# Redesigning a minibinder against an acyl carrier protein

The target is an acyl carrier protein from Myxococcota.

Target sequence: MSIADQVMQIIAEHLEKDVEELNPDALFVQDMGADSLDLSELVIAFEQTFNIRVPPEHAAQIRSPRSAIEYIEARASGAPGKTA

Starting minibinder: SLFSRELRREIFRELVRKLGVEDEEDKVIVYIMVHRMFEVADALGASEEELEELKEELAKEIKRVLEKVHQ

Predicted complex (target, then binder):
Amino acid sequence: MSIADQVMQIIAEHLEKDVEELNPDALFVQDMGADSLDLSELVIAFEQTFNIRVPPEHAAQIRSPRSAIEYIEARASGAPGKTA
Amino acid sequence: SLFSRELRREIFRELVRKLGVEDEEDKVIVYIMVHRMFEVADALGASEEELEELKEELAKEIKRVLEKVHQ
């Protein structure tokens, strides 16, 4: 299961939405009705699922499913991977 | 964990009120930092007194982070 698929499933579960009906570009607060607690718990769920730490000041970068996917993919795929 | 979700939410609301945080995105920052404080407290088996010390340090750190975000 891709990072994108996992992110969409987490969002759907936390916000009690149907994953097939999620618009990746919808804003969590403005479009999906999430409050600050919903967002906070999403970020925590992402940290736990993908074994990453999101600096609190980066939380503003996670505004939509697409921005969440982009943020997590950059951190999950950031391994050096270049040594012989 | 040693600490309930309700206690985490209570501390979150206290800090939001005490620090005058009104922006919803700033509240996300506060809640994440509260959650991390409780992860540390739980891992250490922190006493009530140690939790108060962590909370005082957390308030200072939250101010610093929010100032940096709004520079």

All structures and binding outcomes described here are computed predictions, not laboratory measurements.

## Step 1: Positions 29 and 35

We change isoleucine 29 to tyrosine and histidine 35 to leucine, both in the binder's second helix. Ile29 rests on the target's Pro56, and His35 on its Ile44.

Given these changes, the variant is expected to fall short of the parent sequence, the best design so far. No reliable bound structure emerges. Tyrosine may be too bulky beside the proline, but either change could be responsible.

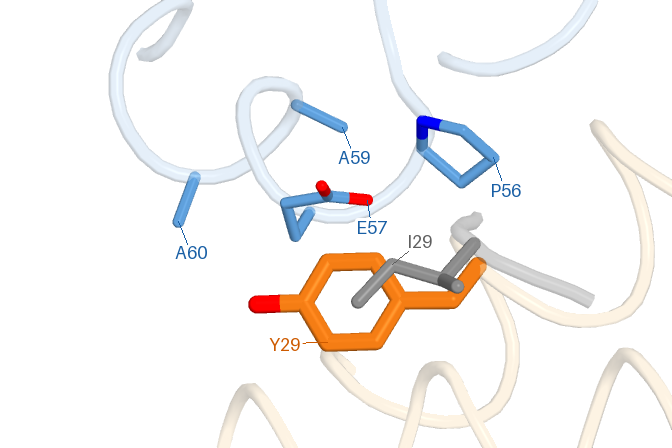
Isoleucine 29 to tyrosine near the target's Pro56, Glu57, Ala59 and Ala60, with the old side chain gray, the new one orange and target residues blue. Here and below, any dashes link polar atoms that lie close in one sampled model; a bond that most other predictions lack is treated as absent in the text.

## Step 2: Position 24

Glutamate 24, which hydrogen bonds to the target's Ser36 from helix 2, changes to aspartate.

On this prediction, binding would be about the same, and the parent sequence stays. The shorter Asp24 only grazes Ser36, suggesting that the hydrogen bond contributes little.

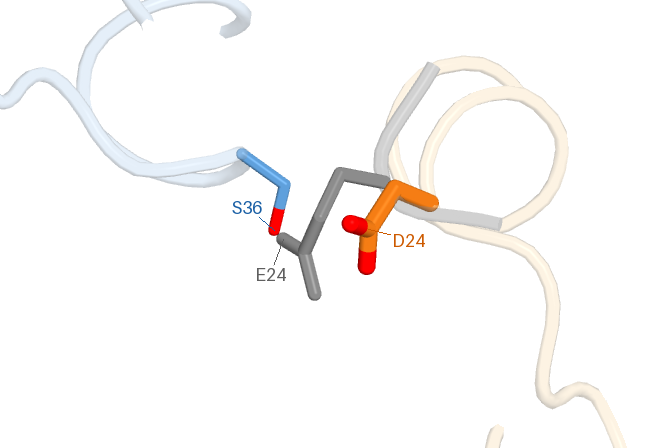
Glutamate 24 to aspartate, beside the target's Ser36.

## Step 3: Positions 24 and 27

Now glutamate 24 changes to valine, and lysine 27 to arginine. Glu24 has its hydrogen bond to the target's Ser36, while Lys27 brushes Ser36 and Ser40.

The calculations indicate that the pair strongly favors complex formation, so the variant becomes the parent sequence. Val24 and Arg27 both pack against Ser36. Close packing may suit this spot better than an acidic side chain does, especially on an acidic target, though the two changes cannot be credited separately.

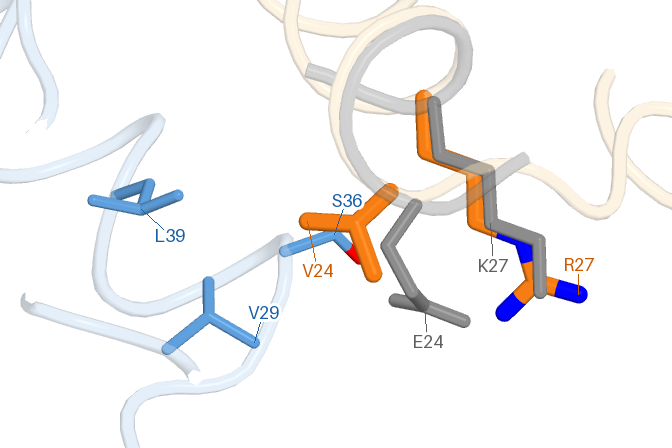
Glutamate 24 to valine and lysine 27 to arginine, with the target's Val29, Ser36 and Leu39.

## Step 4: Position 54

Leucine 54, in the binder's third helix, changes to arginine. It has no lasting contact with the target.

Due to this change, the modelled interaction is reinforced, and Arg54 is carried forward. It makes no lasting contact either, so the interface does not explain the gain. Added positive charge might complement the target's net negative charge.

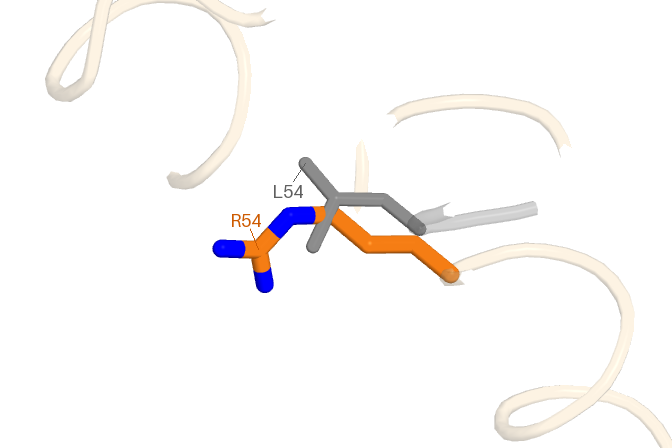
Leucine 54 to arginine, with no target residue near enough to draw.

## Step 5: Position 28

Valine 28, in helix 2, changes to asparagine. The valine sits against the target's Leu39 and Ala59.

The variant is expected to bind far less well than the parent sequence, and is dropped. The model cannot place it confidently on the target. Asparagine is close to valine in size, so the likely problem is burying a polar amide against nonpolar side chains.

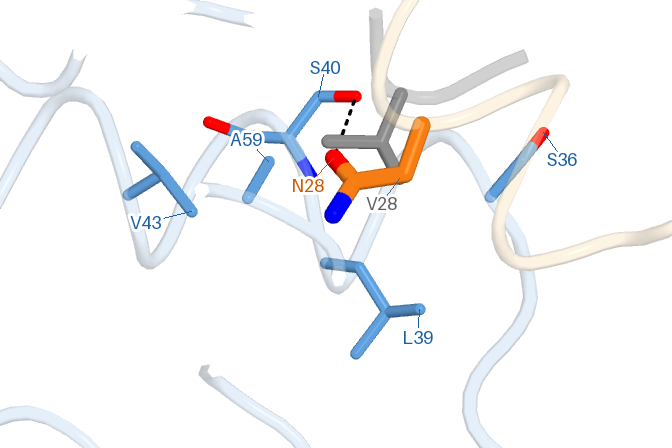
Valine 28 to asparagine, among the target's Ser36, Leu39, Ser40, Val43 and Ala59.

## Step 6: Positions 5 and 32

Arginine 5 changes to glutamate, and isoleucine 32 to glutamine. Arg5, in helix 1, just reaches the target's Glu41, while Ile32, in helix 2, packs against its Val43 and Pro56.

On this prediction, binding would be much weaker, so neither change is kept. There is no dependable complex to inspect. Both changes are plausible causes: one brings like charges together, and the other puts a polar group on a hydrophobic patch.

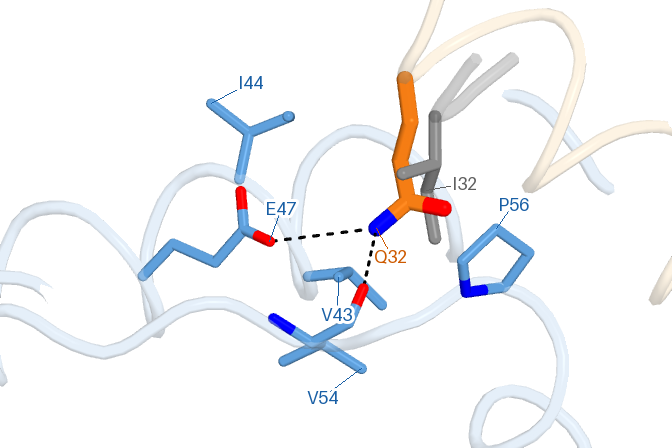
Isoleucine 32 to glutamine, with the target's Val43, Ile44, Glu47, Val54 and Pro56.

## Step 7: Positions 25 and 68

Glutamate 25 changes to valine, and lysine 68 to arginine. Glu25, early in helix 2, lies on the target's Ala60 and forms a salt bridge with its Arg63. Lys68, in helix 3, has no persistent target contact.

The calculations indicate that these changes favor the complex, and both join the parent sequence. Val25 packs against the target's Ala59, Ala60 and Arg63, and Arg68 forms a salt bridge with its Glu57. The binder's Val28 also gains contact with Ser40. Better nonpolar packing, the new charge pair or both may outweigh the lost salt bridge.

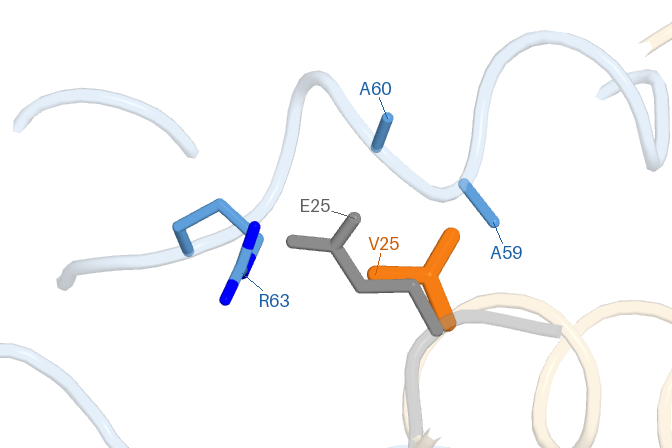
Glutamate 25 to valine, next to the target's Ala59, Ala60 and Arg63.

## Step 8: Positions 33 and 35

In helix 2, methionine 33 changes to arginine and histidine 35 to isoleucine. They touch the target's Pro56 and Ile44, respectively.

Due to this pair, the predicted interaction is severely undermined, and the parent sequence stands. The binding arrangement becomes uncertain. A charge may sit poorly against the proline, or the β-branched isoleucine may fit worse than histidine's flat ring.

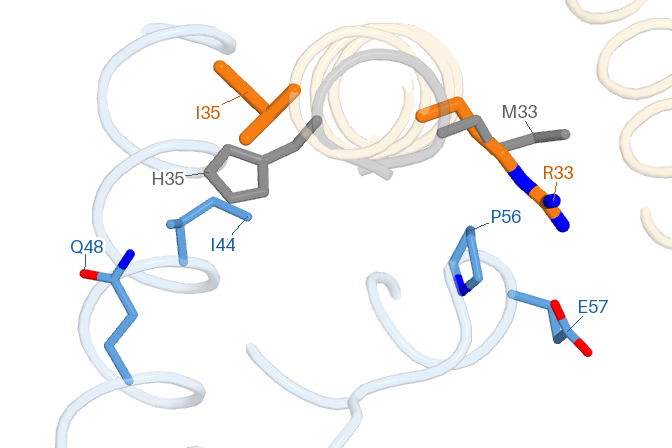
Histidine 35 to isoleucine and methionine 33 to arginine, with the target's Ile44, Gln48, Pro56 and Glu57.

## Step 9: Positions 32 and 65

Isoleucine 32 changes to methionine, and valine 65 to asparagine. Ile32 packs on the target's Val43 and Pro56, while Val65, in helix 3, skims its Pro56 and Glu57.

The variant is expected to fall far short of the parent sequence, and is set aside. Met32 keeps both partners and adds the target's Val54, but Asn65 loses touch with the target, and the binder's Val28 leaves Ser40. Methionine's flexibility or asparagine's polarity could be the cost. Reaching another residue evidently does not guarantee a better fit.

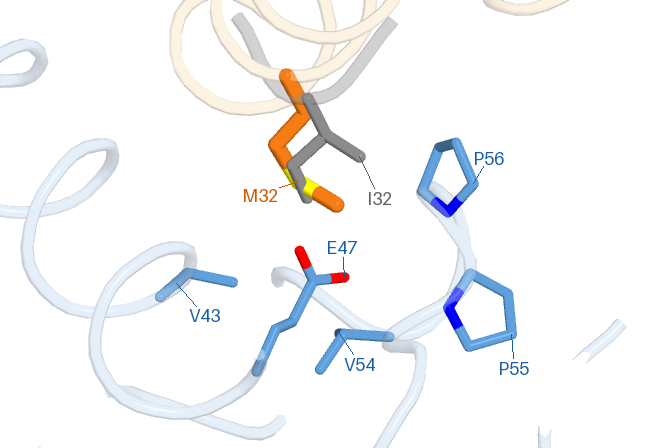
Isoleucine 32 to methionine, with the target's Val43, Glu47, Val54, Pro55 and Pro56.

## Step 10: Positions 12 and 24

Phenylalanine 12 changes to histidine, and valine 24 to alanine. Phe12, in helix 1, rests on the target's Leu37, and Val24 on its Ser36.

On this prediction, binding would be far weaker, and both changes are discarded. His12 no longer holds Leu37, and Ala24 hardly reaches Ser36. The binder's Val28 picks up Ser36, but its Tyr31 loses a hydrogen bond to the target's Glu41. Both changes remove nonpolar packing, which probably explains the decline.

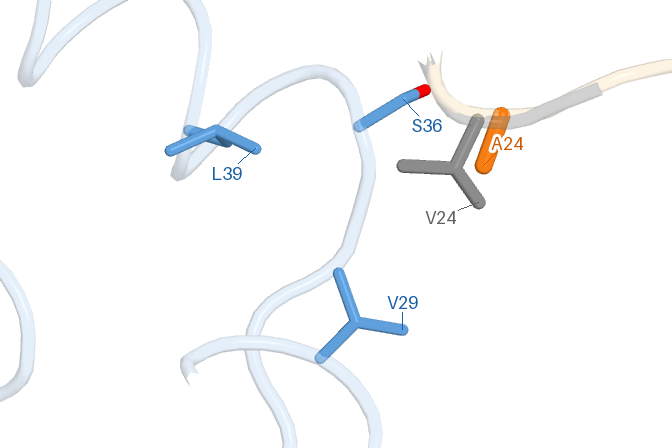
Valine 24 to alanine, near the target's Val29, Ser36 and Leu39.

## Step 11: Positions 13 and 39

Arginine 13 changes to histidine, and glutamate 39 to tryptophan. Arg13, in helix 1, lightly touches the target's Leu37. Glu39, in helix 2, forms a salt bridge with Arg53 in a target loop.

The calculations indicate that the pair strongly disfavors the complex, so the parent sequence remains. Neither new residue keeps a stable target contact, and the binder's Val28 trades the target's Ser40 for Ser36. Losing the salt bridge is a plausible cause, though His13 may contribute.

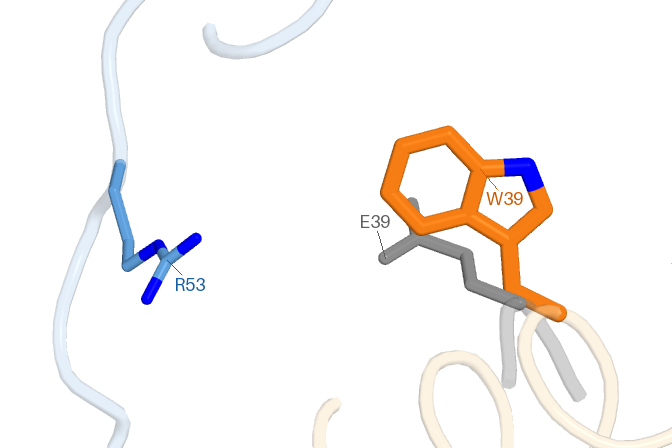
Glutamate 39 to tryptophan, beside the target's Arg53.

## Step 12: Positions 5 and 39

Arginine 5 changes to phenylalanine, and glutamate 39 to threonine. Arg5 is in marginal contact with the target's Glu41, and Glu39 pairs with its Arg53.

Due to these changes, the computed interaction is greatly weakened, and neither is retained. Phe5 and Thr39 both fail to engage the target. Large and small neutral residues at 39 have now accompanied steep losses, which points to the charge. Each variant also removes a helix 1 arginine, however, so the case is not settled.

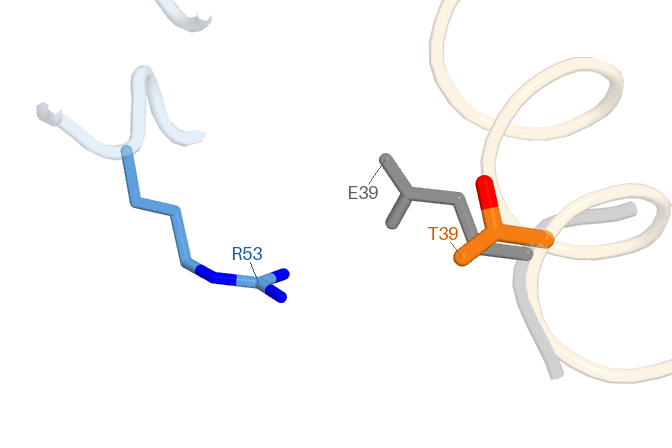
Glutamate 39 to threonine, beside the target's Arg53.

## Step 13: Position 35

Histidine 35, which packs against the target's Ile44, changes to tyrosine.

The variant is expected to roughly equal the parent sequence, so His35 stays. Tyr35 keeps the Ile44 contact and hydrogen bonds to the target's Gln48, while the binder's Val24 gains contact with the target's Val29. The additions bring no clear benefit, perhaps because an exposed hydrogen bond merely replaces one with water.

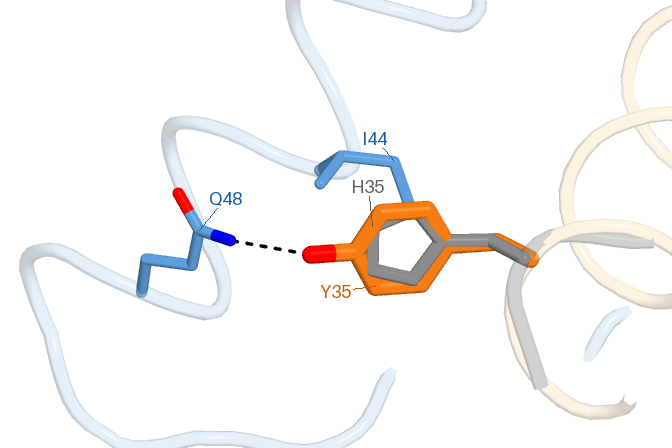
Histidine 35 to tyrosine, with the target's Ile44 and Gln48.

## Step 14: Positions 27 and 28

Arginine 27 changes to threonine, and valine 28 to asparagine. Arg27 lies against the target's Ser36, and Val28 against its Leu39, Ser40 and Ala59.

On this prediction, binding would be much poorer, and the variant is dropped. No convincing docked structure appears. Asn28 alone had that effect in step 5, so this says little about Thr27.

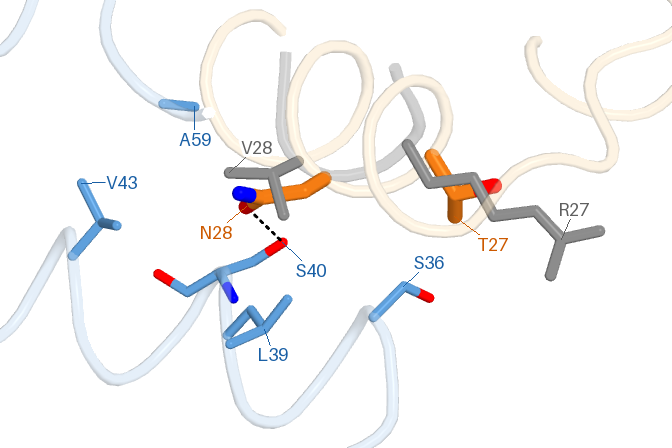
Valine 28 to asparagine and arginine 27 to threonine, with the target's Ser36, Leu39, Ser40, Val43 and Ala59.

## Step 15: Positions 29 and 36

Isoleucine 29 and arginine 36, both in helix 2, each change to leucine. Ile29 touches the target's Pro56. Arg36 forms a salt bridge with the target's Glu47, hydrogen bonds to the backbone of Val54 and packs against Arg53 despite their like charges.

The calculations indicate that these changes disfavor the complex, so they are not kept. Leu29 still packs on Pro56, whereas Leu36 loses all of arginine's contacts. Position 36 is the likelier cause, since leucine offers neither a charge nor a side-chain hydrogen bond donor.

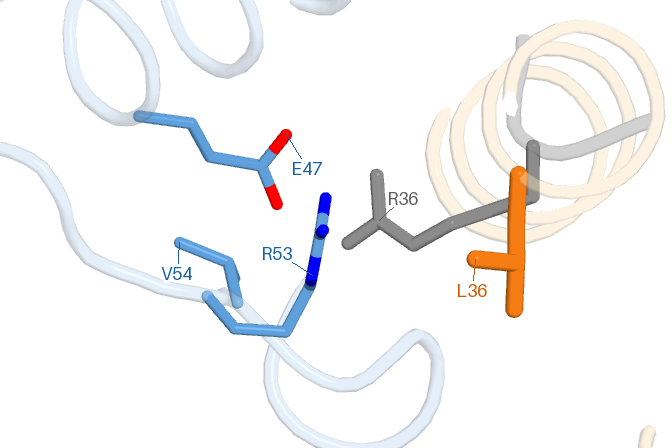
Arginine 36 to leucine, with the target's Glu47, Arg53 and Val54.

## Step 16: Positions 31 and 33

Tyrosine 31 changes to leucine, and methionine 33 to tyrosine. Tyr31 spreads from helix 2 across the target's Leu37, Ser40, Glu41 and Ile44, and hydrogen bonds to Glu41. Met33 touches the target's Pro56.

Due to this pair, the predicted interaction is badly undermined, and the parent sequence holds. Tyr33 still meets Pro56, but Leu31 reaches only the target's Ser36 and Ser40. The binder's Arg9 loses Leu37 and its salt bridge to Glu41, and Arg27 loses Ser36. New contacts, from the binder's Val28 to Ser36 and Arg36 to Pro56, do not compensate. Removing Tyr31's ring and hydroxyl probably unsettles this side of the interface.

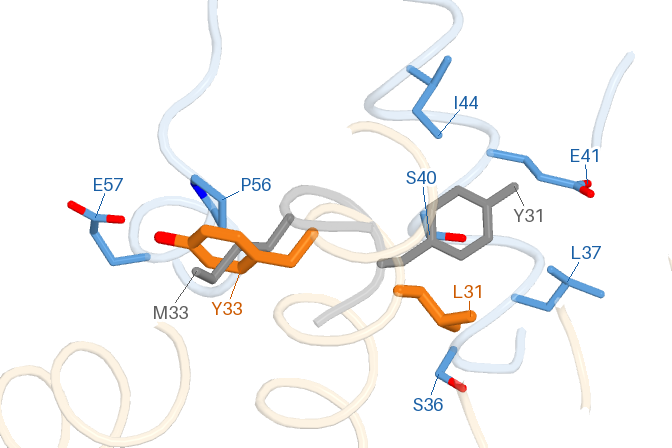
Tyrosine 31 to leucine and methionine 33 to tyrosine, with the target's Ser36, Leu37, Ser40, Glu41, Ile44, Pro56 and Glu57.

## Step 17: Positions 35 and 65

Histidine 35 changes to tyrosine, and valine 65 to leucine. His35 rests on the target's Ile44, while Val65 only grazes its Pro56 and Glu57.

The variant is expected to surpass the parent sequence, and replaces it. Tyr35 again packs on Ile44 and hydrogen bonds to the target's Gln48. Leu65 now packs against Pro56, although the binder's Arg68 loses its salt bridge to Glu57. Tyr35 alone was neutral in step 13, so leucine's longer reach probably supplies the gain, by itself or together with the tyrosine.

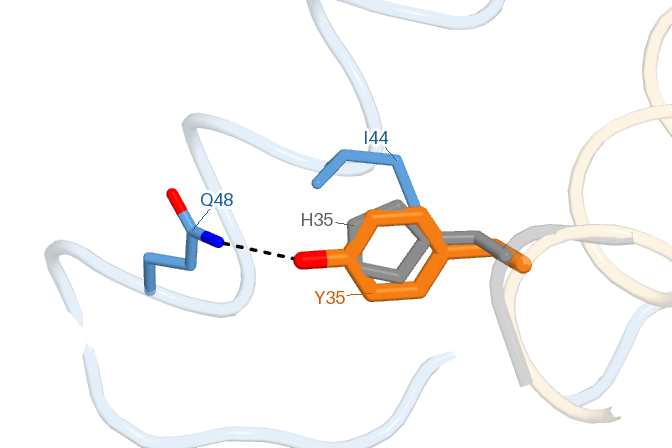
Histidine 35 to tyrosine, shown with the target's Ile44 and Gln48.

## Step 18: Positions 27 and 36

Arginine 27 changes to serine, and arginine 36 to phenylalanine. Arg27 packs on the target's Ser36, and Arg36 engages its Glu47, Arg53 and Val54 backbone.

On this prediction, binding would be far weaker, so the parent sequence is retained. The variant has no trustworthy bound structure. Like leucine, phenylalanine cannot replace Arg36's polar bonds, but the shortened side chain at 27 may also matter.

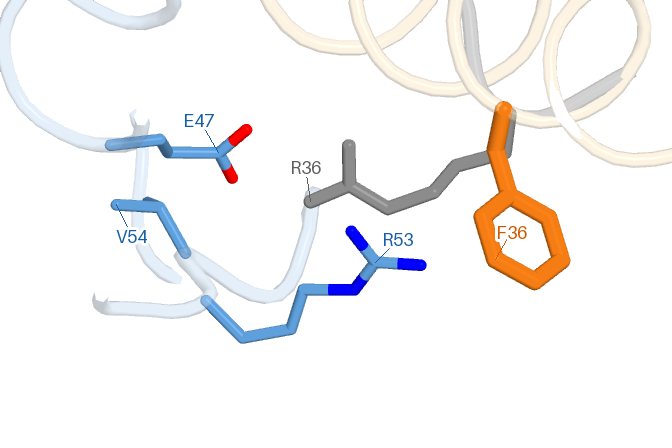
Arginine 36 to phenylalanine, with the variant laid onto the parent sequence's pose beside the target's Glu47, Arg53 and Val54.

## What this target wants from a binder

The best design comes from step 17 and carries Val24, Val25, Arg27, Tyr35, Arg54, Leu65 and Arg68. It is predicted to bind far better than the starting minibinder, with a confidently modelled interface.

Final sequence: SLFSRELRREIFRELVRKLGVEDVVDRVIVYIMVYRMFEVADALGASEEELEERKEELAKEIKRLLERVHQ

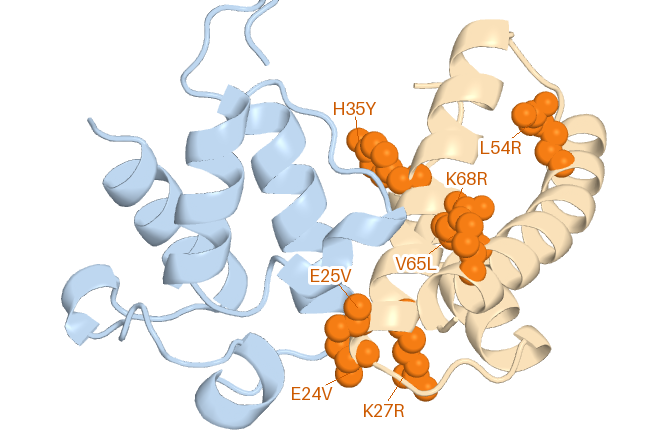
The final complex, with the target pale blue, the binder pale orange and side chains that differ from the start as orange spheres.

The predictions favor a binder whose second helix presents a largely nonpolar face. Val28 sits on the target's Leu39, Ser40 and Ala59, and Ile32 on its Val43 and Pro56. The binder's Ile29, Met33 and Leu65 also gather around that proline. At the start of the helix, valines 24 and 25 suit the target's Val29, Ser36, Ala59 and Ala60, with the binder's Arg27 packing on Ser36.

Aromatic rings cover the neighboring surface: the binder's Phe12 on Leu37, Tyr31 from Leu37 to Ile44, and tyrosine or histidine 35 on Ile44. Around these, the predictions favor complementary charges, with the binder's Arg9 facing Glu41, Arg36 facing Glu47 and Glu39 facing Arg53. Arginine is also favored over leucine at binder position 54, away from the interface.

The clearest thing to avoid is a polar residue such as asparagine at binder position 28. Paired changes also argue, less directly, against polar groups at 32, 33 and 65, against shrinking Tyr31, and against stripping the charge from 36 or 39. In these models, close nonpolar packing appears more valuable than an extra hydrogen bond at the edge.